Interviewer: The target is a DUF2007 domain-containing protein from unclassified Anaerolineae.

Target sequence: MTERFVEVDIVMGRHIADLIRSLLEANGIPTELSQESVGAVTGFTVGPMGEVRILVPSDKVEDARKLIEDYYSGELSE

Starting minibinder: ESERERFARLIEELMQAILTFARQARDQGDPRLVYKFARIFRMVTELEEQAEAGIEEEEFQRIYEDIRRRIAAAAAEL

Folding the sequences together gives this model.
């Protein structure tokens, strides 16, 4: 079984990324986190502040973005 | 251990507890409980910002204890 995962957001720090993954997965959205090591500056380096890419299946992108947006806006209460 | 280091350690402990409980709520298929932990996590990130800006210890402790109470109340639903 092969799923195409795409980036829906980039956040600062593994903790917030893990929290968002739990939120998405509780809503039936498989979620992967990607955090690249700092390396030679050639265009693949994430910043030292711990940028974490949040990836979801391509058919779940809009649902995932809505949940993430609601989390940051404070609308995820209901 | 300096005051700044103590605040950072206490904040890390809160974040780890919330992440652990949110994963448990996710595994139970309870997205509403995950939402509760997500809201508490935002309170911790706000406390972290205040600590970086120079919060007084008494105010830090008051907010810290309020967050602990909220975590315990939500965890009781697991």

Designer: The structures and all changes in binding here come from prediction, not measurement.

Interviewer: What happens with threonine in place of the binder's Met15?

Designer: It comes out behind in the prediction. Both side chains rest against the target's His15, but the binder's Glu12 loses its hydrogen bond to that histidine while its Gln16 gains one. Threonine is short, branched and less comfortable in a helix, which may explain the cost.

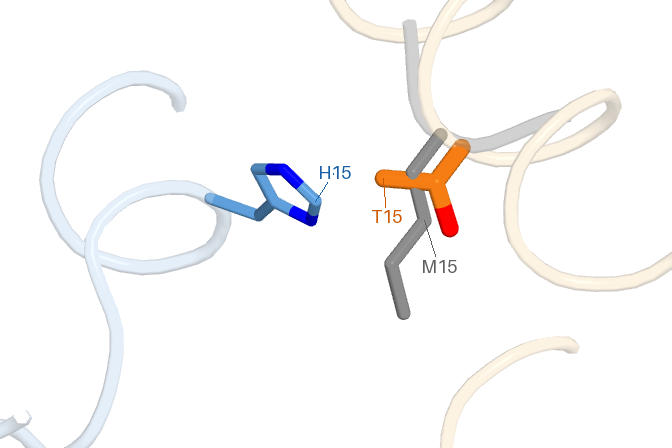
Threonine in place of Met15 beside the target's His15, with the old side chain gray, the new one orange and target residues blue. Each close-up shows one of several predicted models, with close polar atoms joined by dashes; the description keeps to bonds found in a majority of the models.

Interviewer: And methionine in place of the binder's Arg26?

Designer: That falls far behind in the prediction. Arginine, on the first helix, lies against the target's Ser22, Glu25 and Ala26 and forms a salt bridge with Glu25. Methionine keeps the packing but has no charge, so the missing salt bridge is the likely cause.

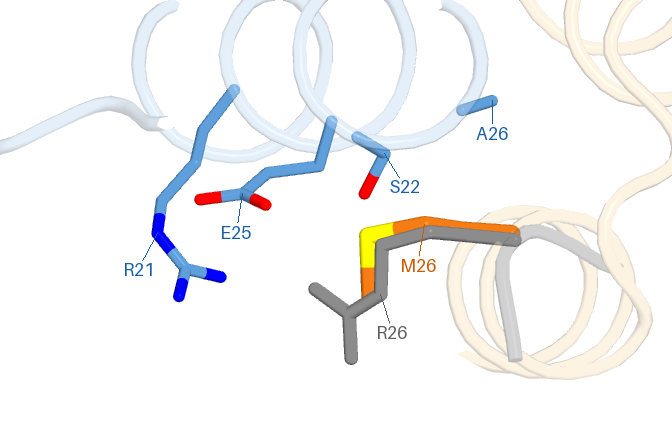
Methionine in place of Arg26, with the target's Arg21, Ser22, Glu25 and Ala26.

Interviewer: What about lysine in place of Arg26?

Designer: The prediction puts it about level with the baseline. Lysine preserves the packing and the salt bridge to the target's Glu25. It also avoids arginine's close approach to the target's like-charged Arg21, without evident benefit. Either positive side chain seems to serve.

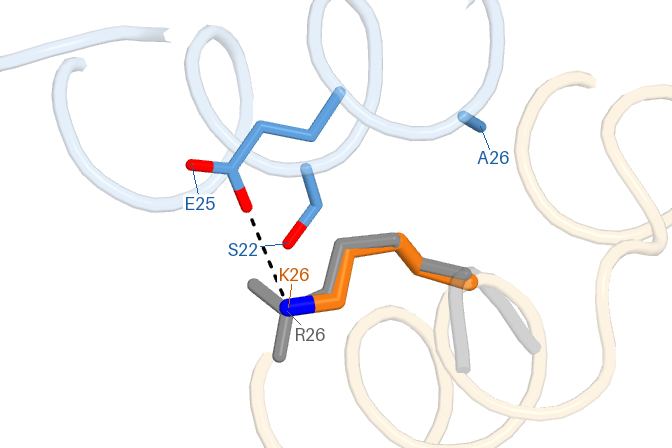
Lysine in place of Arg26, with the target's Ser22, Glu25 and Ala26.

Interviewer: Suppose the binder has isoleucine in place of Glu12, valine in place of Leu19 and tryptophan in place of Arg42.

Designer: Together they come out roughly even, so the baseline stays. Isoleucine leaves the target's His15 for Thr45, and valine keeps touching the target's His15 and Asp18 but not its Leu19. Tryptophan trades arginine's hydrogen bond to the target's Tyr71 backbone for packing against both Tyr71 and Tyr72. Gains and losses could be cancelling.

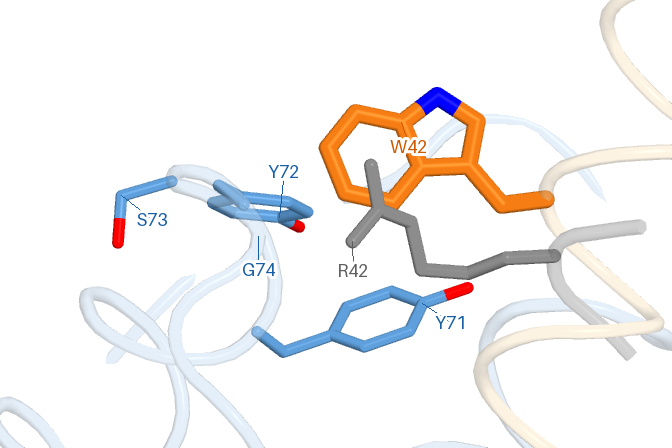
Tryptophan in place of Arg42, with the target's Tyr71, Tyr72, Ser73 and Gly74.

Interviewer: How does tyrosine do in place of the binder's Phe41?

Designer: It ends up behind in the prediction. Either ring, projecting from the second helix, meets the target's His15, Ile16 and Leu19. Elsewhere, the binder's Arg23 gains a salt bridge to the target's Asp18, and its Arg39 loses a hydrogen bond to the target's Leu76 backbone. Perhaps the added hydroxyl suits this largely hydrophobic patch poorly.

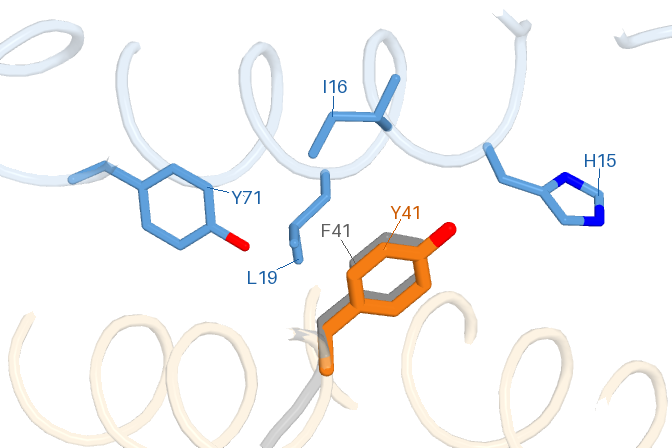
Tyrosine in place of Phe41, with the target's His15, Ile16, Leu19 and Tyr71.

Interviewer: And glutamate in place of the binder's Pro31?

Designer: The prediction has it behind the baseline. Proline sits against the target's Ala26, whereas glutamate touches Asn27 instead, without a hydrogen bond. A negative charge may be unwelcome on a target surface that includes Glu25 and Glu78.

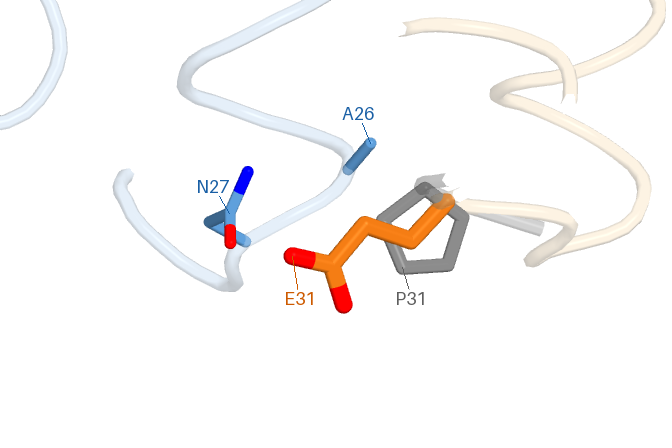
Glutamate in place of Pro31, with the target's Ala26 and Asn27.

Interviewer: What if the binder takes serine in place of Glu12, lysine in place of Ala38 and aspartate in place of Arg39?

Designer: That design comes out far behind, with no reliable predicted arrangement of the complex. In the baseline, Glu12 hydrogen-bonds to the target's His15, Ala38 nestles against its Leu19 and Tyr71, and Arg39 bonds to its Leu76 backbone. Lysine could crowd alanine's spot, and aspartate cannot donate arginine's hydrogen bond, but these effects cannot be separated.

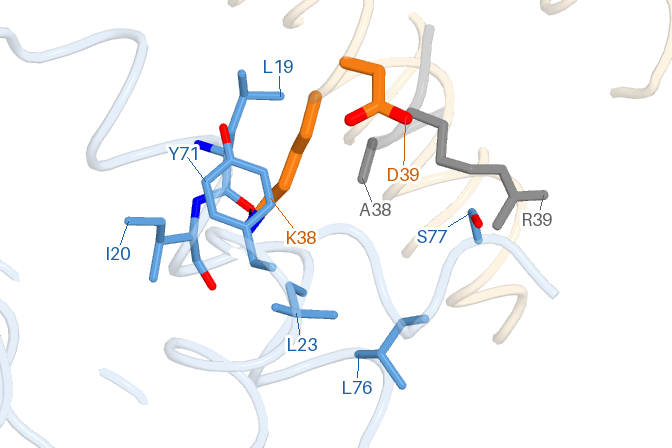
Lysine in place of Ala38 and aspartate in place of Arg39, with target residues including Leu19, Tyr71 and Leu76.

Interviewer: How about glutamine in place of the binder's Arg26?

Designer: It trails the baseline in the prediction. Glutamine hydrogen-bonds to the target's Ser22 and still touches Glu25, but the salt bridge and the Ala26 contact are gone. With methionine behind and lysine level, positive charge appears to be what this position needs.

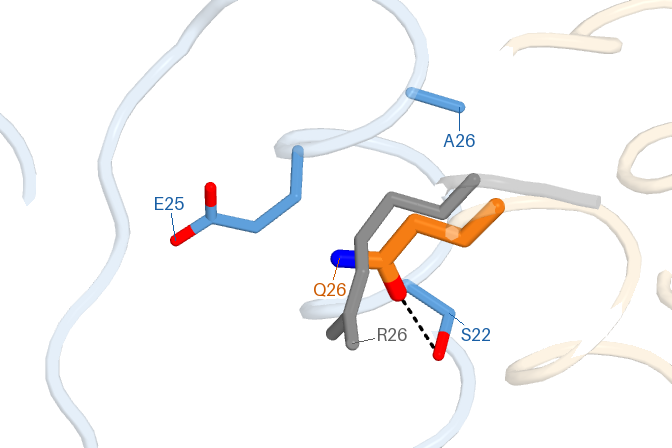
Glutamine in place of Arg26, with the target's Ser22, Glu25 and Ala26.

Interviewer: What does aspartate do in place of the binder's Glu12?

Designer: In the prediction, it comes out behind. Glutamate packs against the target's His15 and hydrogen-bonds to it, while aspartate only grazes it. The charge is unchanged, so the shorter reach probably matters in this particular design.

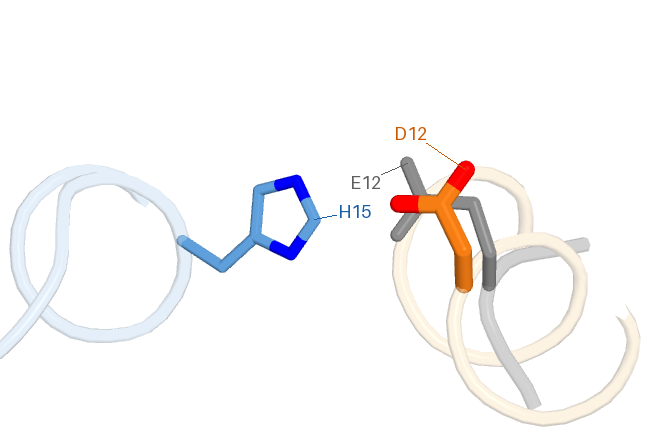
Aspartate in place of Glu12, with the target's His15.

Interviewer: Take glutamine in place of the binder's Glu12, isoleucine in place of its Leu19 and lysine in place of its Ala38.

Designer: The combination lands far behind, and the prediction cannot place the binder with confidence. Both designs carrying Lys38 share that result, which suggests that a long, charged side chain fits badly against the target's Leu19 and Tyr71. The other substitutions alter residues touching the target's His15, though, and could contribute.

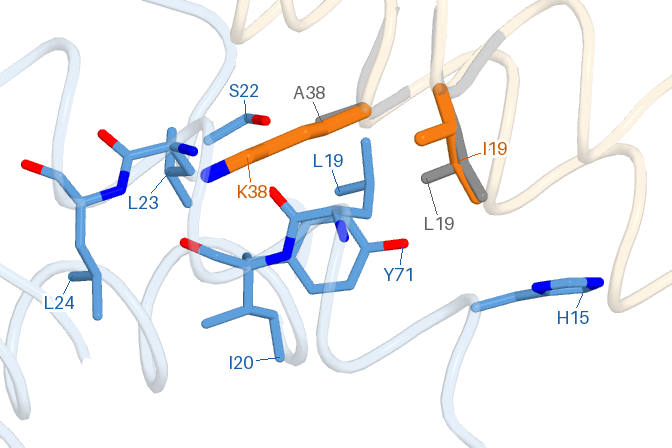
Lysine in place of Ala38 and isoleucine in place of Leu19, laid onto the baseline's pose, with target residues including His15, Leu19 and Tyr71.

Interviewer: And a binder with methionine in place of Leu19, isoleucine in place of Val34 and histidine in place of Tyr35?

Designer: It comes out far behind, without a trustworthy predicted pose. The baseline's Val34 fits against the target's Ser22, Leu23 and Ala26, while Tyr35 packs against the target's Leu23 and Leu76 and hydrogen-bonds to Asn27. Isoleucine adds bulk and histidine offers less reach, so either might upset that fit, as might the methionine near the target's His15.

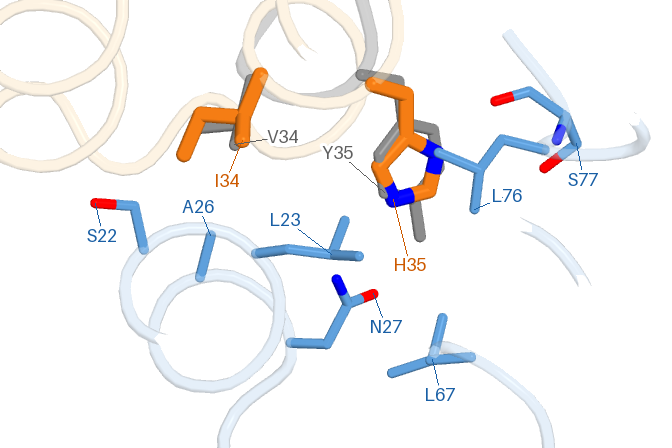
Histidine in place of Tyr35 and isoleucine in place of Val34, with target residues including Leu23, Ala26, Asn27 and Leu76.

Interviewer: What about aspartate in place of the binder's Glu12, leucine in place of its Ala22 and lysine in place of its Arg26?

Designer: The prediction puts this design behind. Aspartate does hydrogen-bond to the target's His15 here, and leucine packs against the target's Leu19, which alanine hardly reached. Lysine keeps the Glu25 salt bridge, but the binder's Pro31, Val34 and Arg42 all lose contacts. Aspartate alone also fell behind, so leucine need not be responsible.

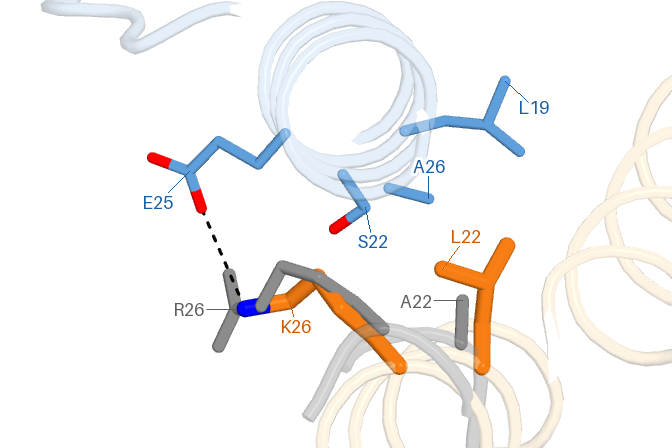
Lysine in place of Arg26 and leucine in place of Ala22, with the target's Leu19, Ser22, Glu25 and Ala26.

Interviewer: Suppose the binder has lysine in place of Arg26, lysine in place of Pro31 and glycine in place of Ala75.

Designer: That comes out ahead in the prediction and becomes the baseline. Lys26 holds the salt bridge to the target's Glu25. Lys31 keeps proline's contact with the target's Ala26, hydrogen-bonds to Asn27 and reaches Glu78. Position 75, on the third helix, has no lasting target contact before or after. The binder's first helix also picks up the target's Phe44 and Val46. Lys31 is a plausible contributor, since Lys26 alone was level, but nothing isolates it from Gly75.

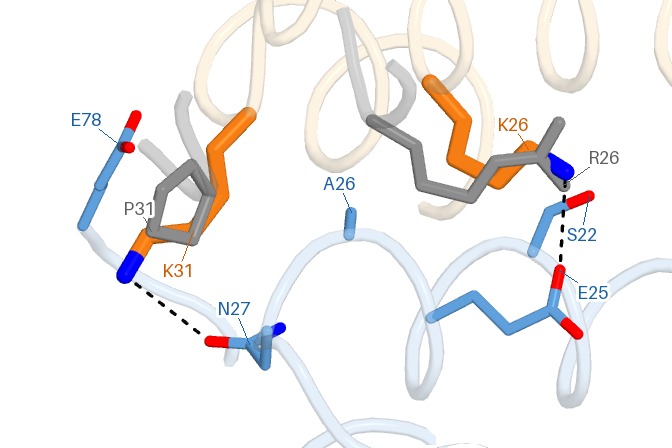
Lysines in place of Arg26 and Pro31, with the target's Ser22, Glu25, Ala26, Asn27 and Glu78.

Interviewer: On this baseline, what happens with aspartate in place of the binder's Glu12?

Designer: The prediction is essentially unchanged, so glutamate stays. Aspartate keeps the hydrogen bond to the target's His15, but gives up glutamate's packing against His15 and Val46 and its bond to the Gly47 backbone. This substitution fell behind in the starting design, so its effect seems to depend on the surrounding interface.

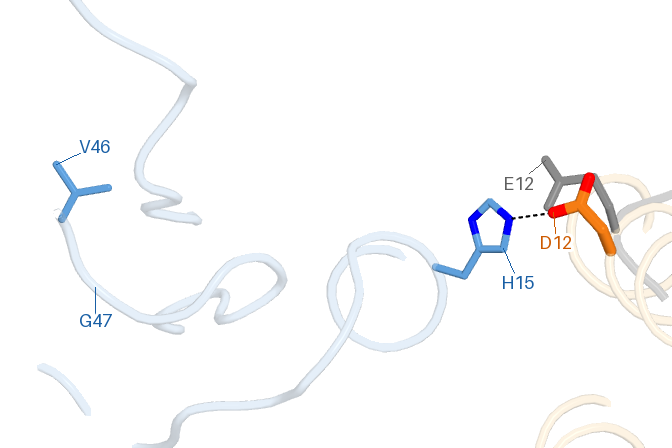
Aspartate in place of Glu12, with the target's His15, Val46 and Gly47.

Interviewer: And alanine in place of the binder's Leu19?

Designer: It comes out ahead in the prediction and is carried forward. Leucine touches the target's His15, Asp18 and Leu19, and alanine only His15. However, the binder's Gln16 now meets His15, and its Lys26 and Val34 meet the target's Ser22, while the first helix lets go of Phe44 and Val46. The smaller side chain may let the helices settle more snugly.

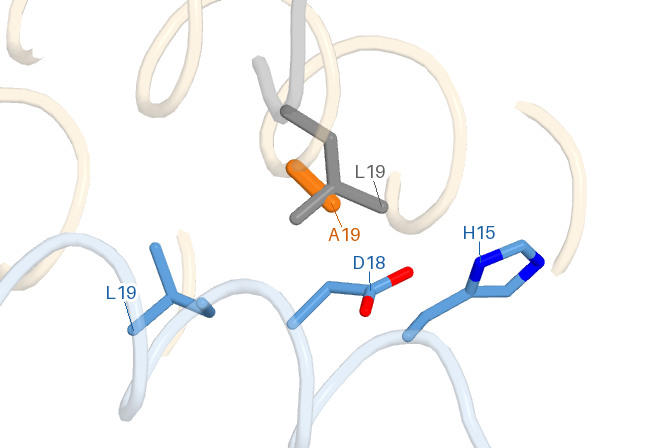
Alanine in place of Leu19, with the target's His15, Asp18 and Leu19.

Interviewer: How does glutamine fare in place of the binder's Met15?

Designer: It is about level in the prediction, and methionine stays. Glutamine still rests against the target's His15, although the binder's Glu12, Ala38 and Arg42 lose contacts, so contacts alone don't explain the tie. Given threonine's earlier result, a long, unbranched side chain may matter more than hydrophobicity.

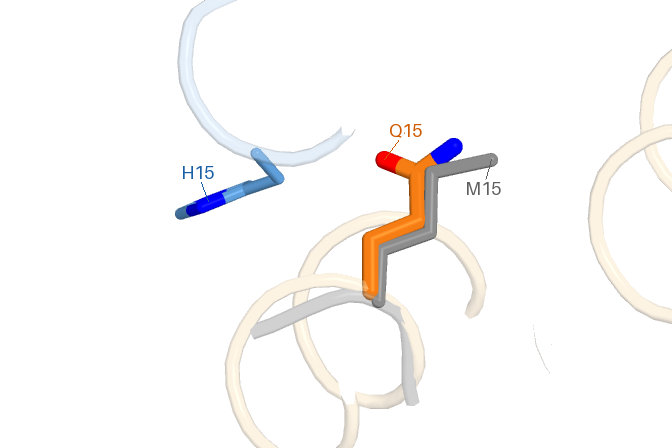
Glutamine in place of Met15, with the target's His15.

Interviewer: Which design is best overall?

Designer: The one carrying Ala19, Lys26, Lys31 and Gly75. It comes out far ahead of the start in the prediction, with a confidently modelled interface.

Its sequence: ESERERFARLIEELMQAIATFARQAKDQGDKRLVYKFARIFRMVTELEEQAEAGIEEEEFQRIYEDIRRRIAAAGAEL

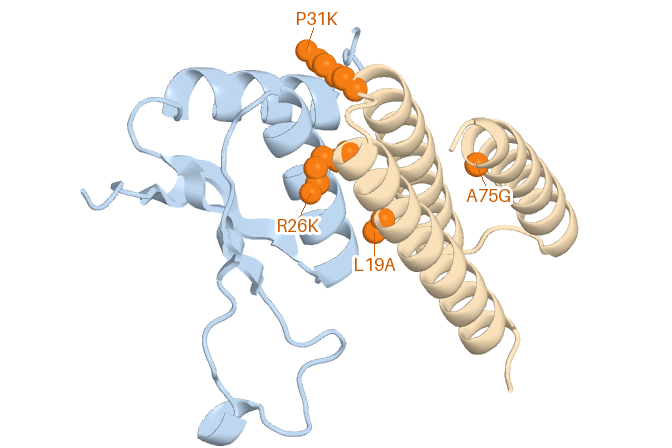
The whole final complex, with the target pale blue, the binder pale orange and the side chains that differ from the start as orange spheres.

Interviewer: What does this target want from a binder?

Designer: Most clearly, the predictions favor lysine or arginine at binder position 26, paired with the target's Glu25, over neutral replacements. At 31 they lean toward lysine, which hydrogen-bonds to the target's Asn27, and against glutamate.

Around the target's His15, they favor a small alanine at binder position 19 and methionine or glutamine at 15, rather than threonine. Glutamate at 12 supplies a hydrogen bond there, though its importance varies with the design. At 41, phenylalanine suits the target's Ile16 and Leu19 better than tyrosine.

The binder's Val34, Tyr35, Ala38 and Arg42 carry much of the remaining predicted interface, across the target's Ser22, Leu23, Asn27, Tyr71 and Leu76. These were changed only in combinations, so the advice is tentative: keep valine and tyrosine at 34 and 35, and avoid a long, charged side chain at 38.